The starting design is a 120-residue nanobody, and the model finds no confident way to seat it on its target, the bacterial UPF0102 protein ENN18_05440. Every structure and binding verdict here is a prediction from a modeled interface, not a measurement.

Target sequence: MDKILAGKKGEDLAIKFLKKAGYIILARNYRDSMGEVDIIAEEDGALVFIEVKSRGSLRYGDPKEAITAHKKRQLSRTALAFINKNGLFSQRARFDVVTIQFVGGQPQFELIKNAFDVSY

Starting nanobody: QVQLQESGGGLVQPGGSLRLSCAASGSIFNLSIMGWYRQDPGKGRELVALIFRGSLANYAGSVKGRFTISRDNAKNTVYLEMSSLKPEDTAVYYCNAGVYADDYDPQDFWGQGTQVTVSS

The two are predicted to dock like this:
């Protein structure tokens, strides 16, 4: 219960943050048979697949290492499935990560564009 | 439930132009992706063009430069401006709209189709 509520609260706040940063949200909590993606959006002419992470889930404290190799493969498979379903193979696509940490009860965000390369 | 109604099809000579319209109505009113597919008898549906809520668009290679997709989000209507029409553009054109919920089960909706015939 608390874990699910914290995740949805974090995603709601991340969506507000992303909208202010010029992202147009297409989907949240997207799922198919290949996996799930927290947020799908458009930004600067690209299709963007976005993971929301709490700061406490970062391995070794490096923002560039926010996503494990296993998760990168799952996200890539899910993004490919979305692209294939919609015929978007010529469309620029990327993966972004939004991290969230509460400091003094206030959310602090970091947006990492192109957090990792799409890998098929 | 979302209902899609196409209009604007017809018979046109090679080199001519047509404008297709597709209006969405019903109980679900947040369409992330709208677009057009076409189908010859006995064949599968082929993507023609898609447009995202933020106006990012994608086109099949065979129509790029000749067709333009646009949408009016206030009217939940998507348009396909077709110019320099060729006999191979002859098909039934189907409107498609995608709604991506917060859950696994994304929904696609299809119109009934409108015939476009290009012949001398």
């Amino acid at each position: 219960m608390d874990k699910i509520l914290a995740g949805k609260k974090g995603e709601d706040l991340a969506i507000k943050f992303l909208k202010k940063a010029g992202y147009i949200i297409l989907a949240r909590n997207y799922r198919d048979s290949m996996g799930e993606v927290d947020i799908i959006a458009e930004e600067d002419g690209a299709l963007v697949f976005i993971e929301v992470k709490s700061r406490g889930s970062l391995r070794y404290g490096d923002p560039k290492e926010a996503i494990t190799a296993h998760k990168k493969r799952q996200l890539s498979r899910t993004a490919l499935a979305f692209i294939n379903k919609n015929g978007l193979f010529s469309q620029r696509a990327r993966f972004d990560v939004v991290t969230i940490q509460f400091v003094g009860g206030q959310p602090q965000f970091e947006l990492i564009k192109n957090a990792f390369d799409v890998s098929y | 439930q979302v209902q899609l109604q196409e209009s604007g099809g017809g018979l046109v000579q090679p080199g001519g132009s047509l404008r297709l319209s597709c209006a969405a109505s019903g109980s679900i009113f947040n369409l992330s992706i709208m677009g057009w597919y076409r189908q010859d008898p006995g064949k599968g549906r082929e993507l023609v063009a898609l447009i995202f809520r933020g106006s990012l668009a994608n086109y099949a290679g065979s129509v790029k430069g000749r067709f333009t997709i646009s949408r009016d989000n206030a009217k939940n209507t998507v348009y396909l401006e077709m110019s320099s029409l060729k006999p191979e553009d002859t098909a039934v054109y189907y409107c498609n709209a995608g709604v991506y919920a917060d859950d696994y089960d994304p929904q696609d909706f299809w119109g009934q189709g409108t015939q476009v015939t290009v012949s001398s």

Residues are numbered sequentially along each chain, not by an antibody scheme. All edits are in the nanobody, mostly in its binding loops, CDR1 to CDR3, and each candidate is built on the best design so far, the current lead.

## Candidate 1: CDR2 and CDR3

What do F52L and Y104Q do to predicted affinity? They raise it sharply, and both carry forward. A defined pose appears, with L52 in CDR2 resting against target L26, E42 and L88. Leucine plausibly suits this partly greasy patch, where strands meet a loop. Q104 in CDR3 finds no lasting partner, though neither edit is tested alone.

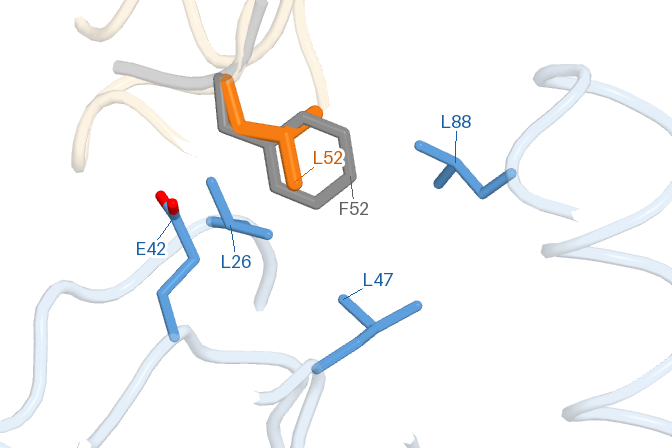
F52L beside target L26, E42, L47 and L88, with the old side chain gray, the new one orange and target residues blue. In every panel, a dashed line is a polar contact in that particular model; a bond that most other predictions lack is treated as absent in the text.

## Candidate 2: CDR1 and CDR3

With L31F, S32T, Y100L and P106R, is modeled binding better, worse or the same? Better, and all four join the current lead. In CDR3, R106 trades proline's packing on target Y30 for a hydrogen bond to target N86. L100 still meets target A27 and F82 but gives up tyrosine's contacts with Y30 and N86.

In CDR1, T32 stays against target L26 without serine's bond to its backbone, and position 31 remains unengaged. Binder D102 and D103 also lose hydrogen bonds, so the contacts do not readily explain the gain.

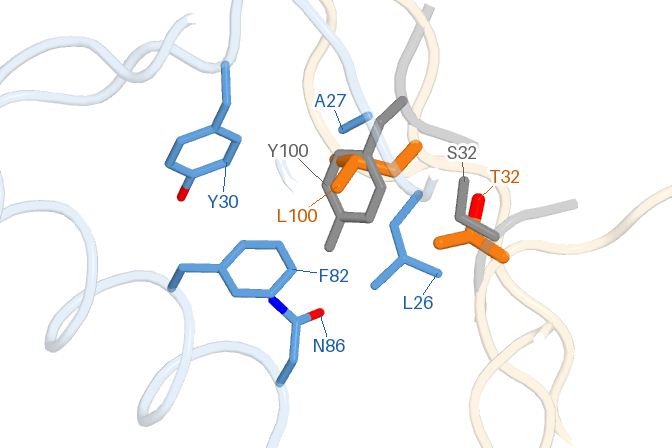
Y100L and S32T with target L26, A27, Y30, F82 and N86.

## Candidate 3: four polar replacements

Do L56T, N58D, L100S and D102S make predicted binding tighter, looser or the same? Much looser. S100 surrenders leucine's packing on target A27 and F82. T56 adds a hydrogen bond to target E42 but leaves G45, A46 and L47, while D58 shifts from target G87 and L88 to S90. Position 102 stays marginal. The new polar contacts apparently cannot repay the lost packing.

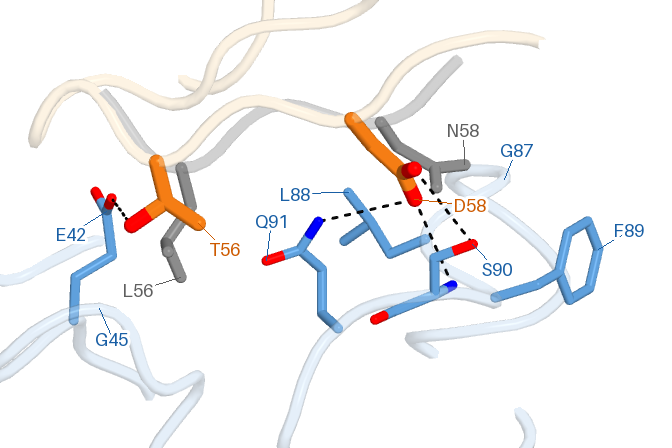
L56T and N58D with target E42, G45 and the stretch from G87 to Q91.

## Candidate 4: along CDR2, plus 102

How does predicted affinity respond to G54T, A57V, N58G and D102T? It plummets, and no reliable pose remains. In the current lead, the backbones of G54 and A57 hydrogen bond to target E42 and Q91, and N58 bonds to the backbone of target G87. Branched side chains and a flexible new glycine may disturb that arrangement, but no single edit can be blamed.

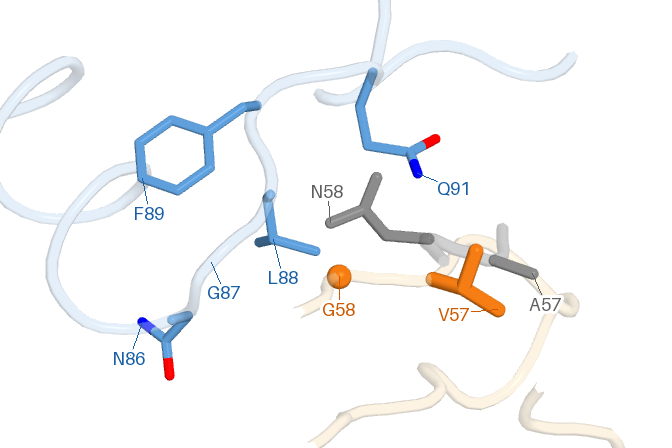
N58G and A57V with target N86 through F89, and Q91.

## Candidate 5: a lysine and a glycine

Is the L52K, D105G variant predicted to be better, worse or unchanged? Far worse, with no dependable placement on the target. D105 only grazes target K85 in the current lead, whereas L52 nestles against target L26, E42 and L88. Putting a charge between those leucines is the likelier problem, even with a glutamate nearby.

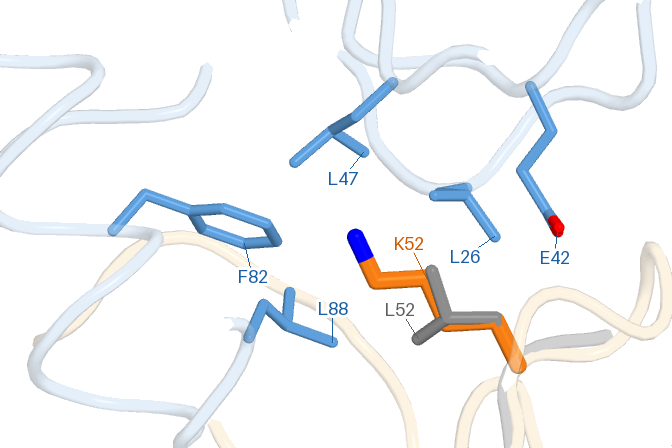
L52K overlaid on the earlier design's pose, with target L26, E42, L47, F82 and L88.

## Candidate 6: CDR2 and position 103

Tighter, looser or the same: what is the prediction for L52K, L56W, A57V and D103N? Much looser. The nanobody adopts a different pose in which none of the edited residues holds on to the target. CDR2's packing at 52 and 56 and its backbone bonds to target E42 and Q91 from 56 and 57 disappear. Lysine is again a suspect, as is the bulky tryptophan.

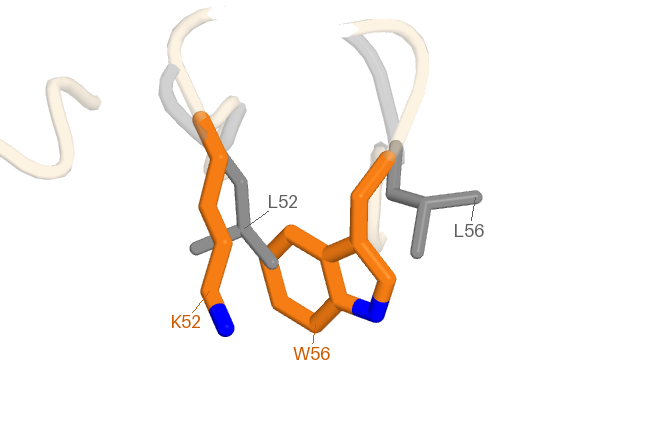
L56W and L52K, with the earlier binder overlaid on the variant's pose.

## Candidate 7: positions 32 and 54

What happens to modeled affinity with T32I and G54S? It drops steeply, and the pose becomes uncertain. T32 had leaned on target L26, and G54 had offered its backbone to target E42. Glycine can adopt backbone angles that other residues resist, so even serine might strain this turn. The larger isoleucine could also be responsible.

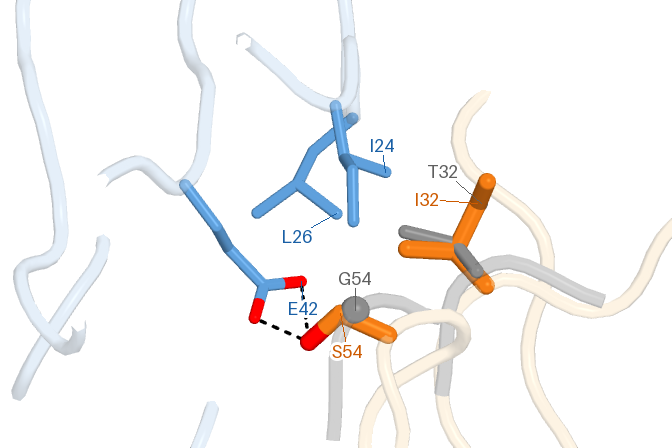
G54S and T32I near target I24, L26 and E42.

## Candidate 8: position 100

Does L100Y leave the design better, worse or the same in the model? Better, and this return to the starting residue becomes the current lead. Tyrosine keeps leucine's contacts with target A27 and F82, extends to Y30 and N86, and hydrogen bonds to N86. A ring with a polar tip seems well suited to bridging the target's strand and helix.

Elsewhere, binder T32 bonds to the backbone of target L26, and binder D102 gains a salt bridge with target K8 and a hydrogen bond to N29. This isolated edit suggests that candidate 2 improved despite Y100L.

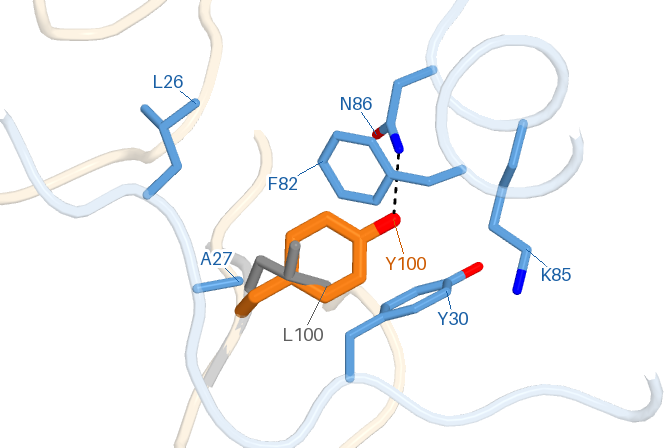
L100Y among target L26, A27, Y30, F82, K85 and N86.

## Candidate 9: neighbors in CDR3

Is predicted binding tighter, looser or the same with D103G and Q104D? About the same, so the current lead stays. G103 forfeits aspartate's salt bridge with target R31 but keeps the backbone pairing with target R28 and extends it to N29. Position 104 remains idle. The salt bridge appears dispensable, as exposed ones often are.

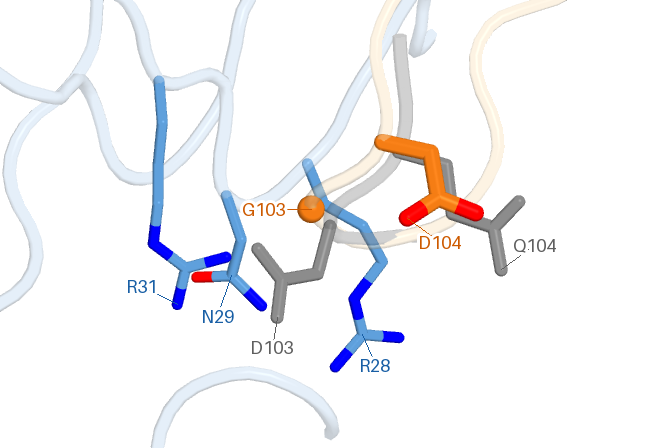
D103G and Q104D with target R28, N29 and R31.

## Candidate 10: positions 56 and 104

What do L56S and Q104D do to computed affinity? Nothing meaningful, and neither is kept. Serine retains the backbone bond to target E42 and replaces leucine's packing with hydrogen bonds to target E42 and Q91. Binder S55 and A57 lose their backbone bonds, N58 switches from target G87 to Q91, and D104 stays unengaged. The exchange seems roughly even.

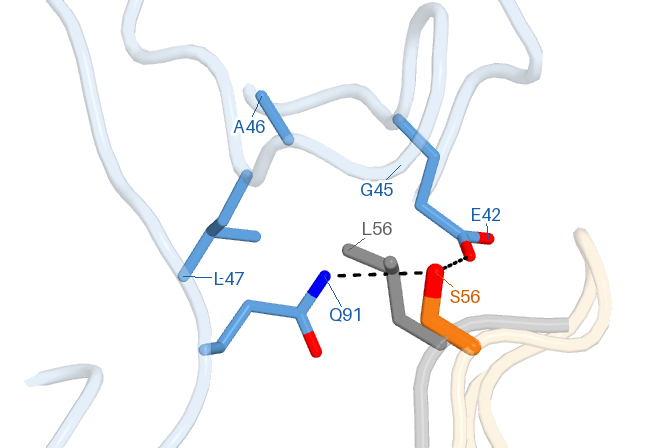
L56S with target E42, G45, A46, L47 and Q91.

## Candidate 11: a charge reversal

Is D103R expected to bind better, worse or the same? About the same, and it is set aside. Arginine lies against target N29, abandoning both the salt bridge with R31 and the backbone pairing with R28. Binder R53 picks up contacts with target L26 and E42, while N58 slips off target L88. Position 103 looks permissive, even toward the opposite charge.

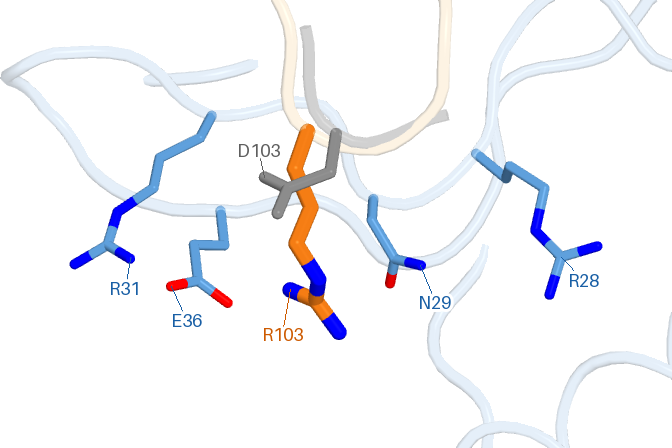
D103R near target R28, N29, R31 and E36.

## Candidate 12: a ring at 56

What is the modeled verdict on L56F: tighter, looser or the same? Looser. Phenylalanine keeps the backbone bond to target E42, but its ring sits on target S90 and Q91, away from G45 and A46. Binder S55 and A57 lose backbone bonds, and N58 leaves target L88. Serine gave up those backbone bonds too without a net cost, so the ring may simply fit poorly and lack serine's compensating hydrogen bonds.

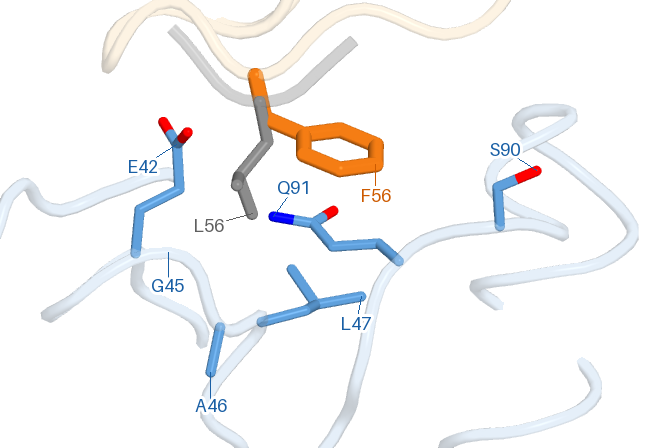
L56F with target E42, G45, A46, L47, S90 and Q91.

## Candidate 13: position 33

How does I33G affect predicted affinity? It lowers it. This CDR1 isoleucine only brushes target N86 and L88, yet removing it also costs binder L50 its contact with target G87, N58 its packing on L88, and D103 its pairing with R28. I33 probably supports the surrounding loops, a job glycine cannot do.

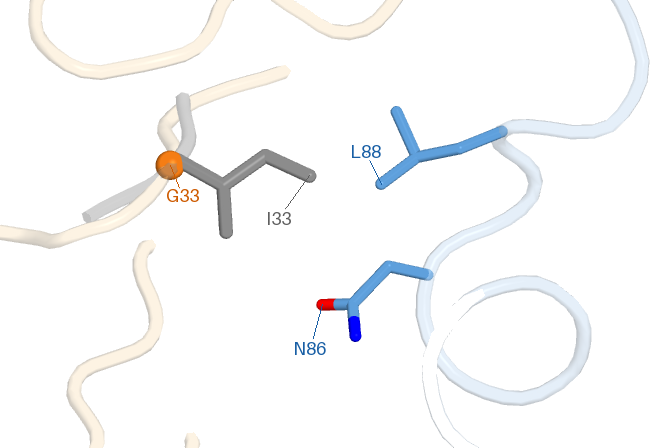
I33G near target N86 and L88.

## Candidate 14: two smaller side chains

Are L56S and D103G together better, worse or the same in the prediction? Much the same, leaving the current lead in place. S56 again hydrogen bonds to target E42 and Q91 as neighboring CDR2 bonds lapse. G103 holds the backbone of target R28 without the R31 salt bridge. Both edits now look tolerable in different pairings.

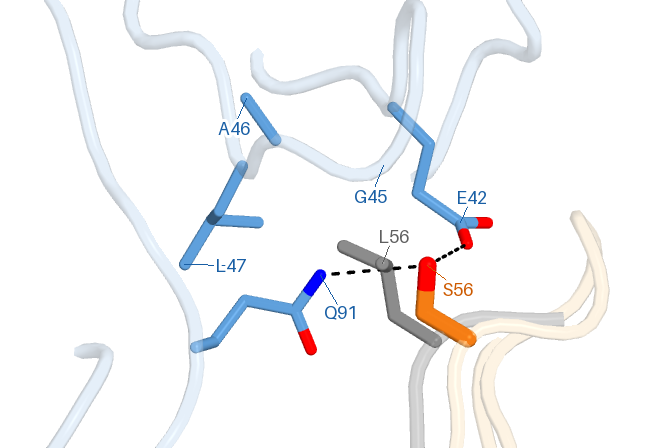
L56S alongside target E42, G45, A46, L47 and Q91.

## Candidate 15: all three loops

Do I33Y, L50T, Y100L and D102G tighten, loosen or preserve modeled binding? They loosen it greatly. L100 still reaches target F82 and N86 but loses A27, Y30 and the hydrogen bond. G102 cannot replace aspartate's salt bridges with target K8 and R28. Positions 33 and 50 disengage, and binder T32, D103 and R106 lose hydrogen bonds. Leucine at 100 is already the weaker option, and the other edits likely add to the damage.

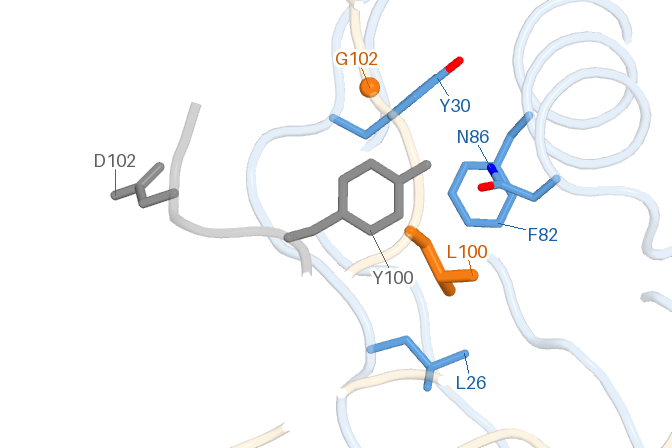
Y100L and D102G, with the earlier binder overlaid on the variant's pose, beside target L26, Y30, F82 and N86.

## Candidate 16: tyrosine at 56

What does L56Y do to expected affinity? It reduces it. Tyrosine packs against target A46, L47 and Q91 and hydrogen bonds to the backbone of Q91 and R92, but drops leucine's packing on E42 and G45. Binder R53 gains a backbone bond while A57 loses its own. These contacts hardly explain the decline, though the phenylalanine result also suggests that rings fit awkwardly here.

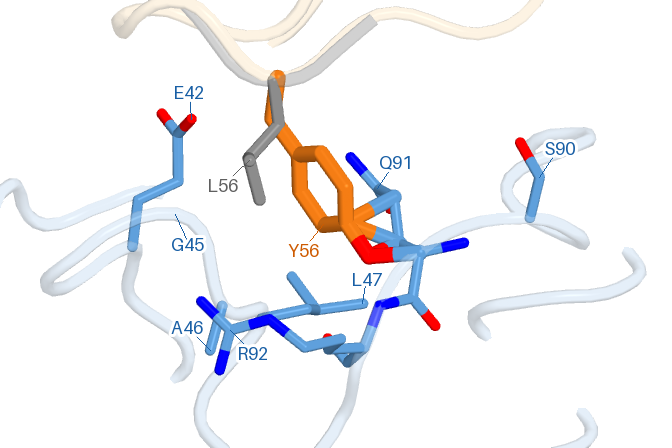
L56Y with target E42, G45 through L47, and S90 through R92.

## Candidate 17: a pair each in CDR2 and CDR3

With G54E, L56P, Y100N and A101L, is predicted binding better, worse or the same? Far worse, and the model can no longer place the nanobody with confidence. Any of several changes could be responsible. E54 would bring a negative charge toward target E42, proline lacks the backbone NH that leucine can offer it, and N100 has no ring to lay against target Y30 and F82. A101 had only skimmed target R28.

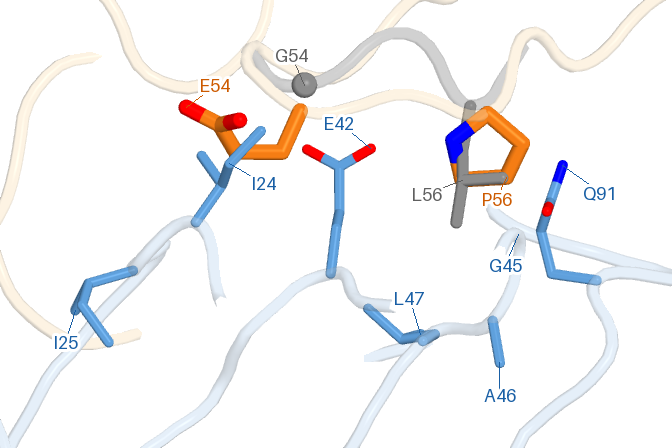
L56P and G54E overlaid on the earlier design's pose, near target I24, I25, E42, G45 through L47, and Q91.

## Candidate 18: lysines, methionine and threonine

Is modeled binding tighter, looser or unchanged with R53K, S55K, Y100M and D103T? Looser. K53 rests on target I24 as arginine did, but K55 loses the backbone bond to target E42, and T103 keeps only glancing contacts. M100 retains target F82 and N86 while losing A27, Y30 and the hydrogen bond. Binder D102's salt bridges and T32's bond vanish too, which resembles candidate 8 in reverse and points tentatively to the missing tyrosine.

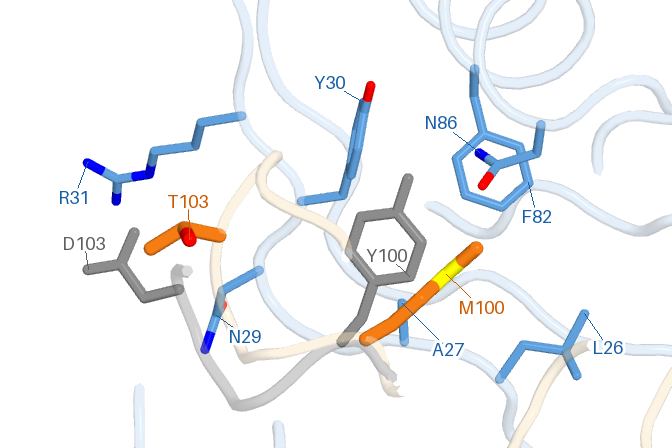
Y100M and D103T with target L26, A27, N29, Y30, R31, F82 and N86.

## Candidate 19: positions 33, 50, 58 and 100

Where do I33V, L50Q, N58R and Y100W take predicted affinity? Far down. W100 still hydrogen bonds to target N86 but touches L26 in place of Y30. R58 holds target G87 while losing L88 and Q91, Q50 moves from G87 to the backbone of N86, and V33 disengages. Binder T32 loses its hydrogen bond, and D102 its salt bridge with target K8. The larger ring may displace its neighbors, but the edits cannot be separated.

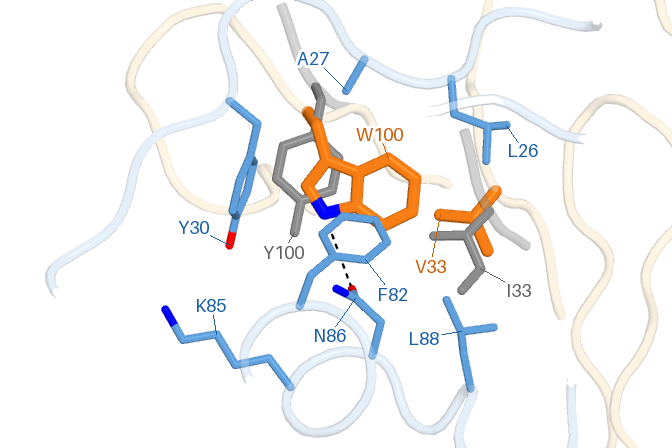
Y100W and I33V with target L26, A27, Y30, F82, K85, N86 and L88.

## What the target wants

The best design overall is candidate 8, which carries L31F, S32T, F52L, Y104Q and P106R. It has a confident modeled interface and is predicted to bind far better than the start.

Final nanobody: QVQLQESGGGLVQPGGSLRLSCAASGSIFNFTIMGWYRQDPGKGRELVALILRGSLANYAGSVKGRFTISRDNAKNTVYLEMSSLKPEDTAVYYCNAGVYADDQDRQDFWGQGTQVTVSS

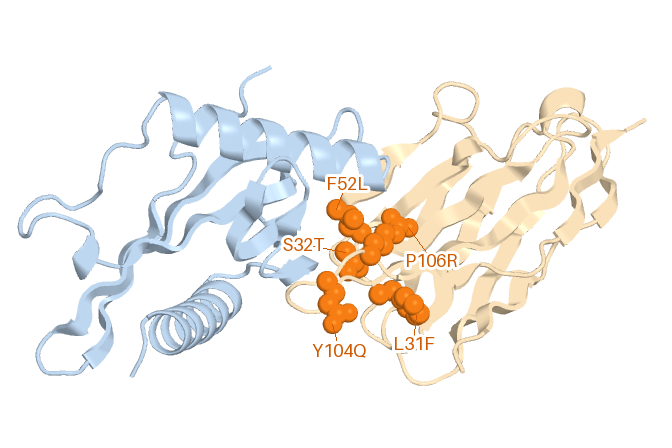
The whole final complex, with the target pale blue, the nanobody pale orange and side chains that differ from the start as orange spheres.

The predictions favor a compact CDR2, with L52 against target L26 and L88, the backbone of binder residues 54 to 56 facing target E42, and A57 and N58 meeting the target's G87 to Q91 loop. Binder position 56 accepts leucine or serine, while phenylalanine and tyrosine each weaken predicted binding. Lysine at 52 and replacements for G54 look best avoided, although they are only tested alongside other edits.

In CDR3, the clearest modeled preference is tyrosine at 100, spanning target A27, Y30, F82 and N86. Acidic D102 complements target K8 and R28, and R106 bonds to target N86, though neither is tested alone. Positions 103 and 104 appear forgiving. In CDR1, the predictions favor keeping the modestly sized T32 against target L26 and preserving the hydrophobic bulk of I33, which seems to matter more than its faint target contact suggests.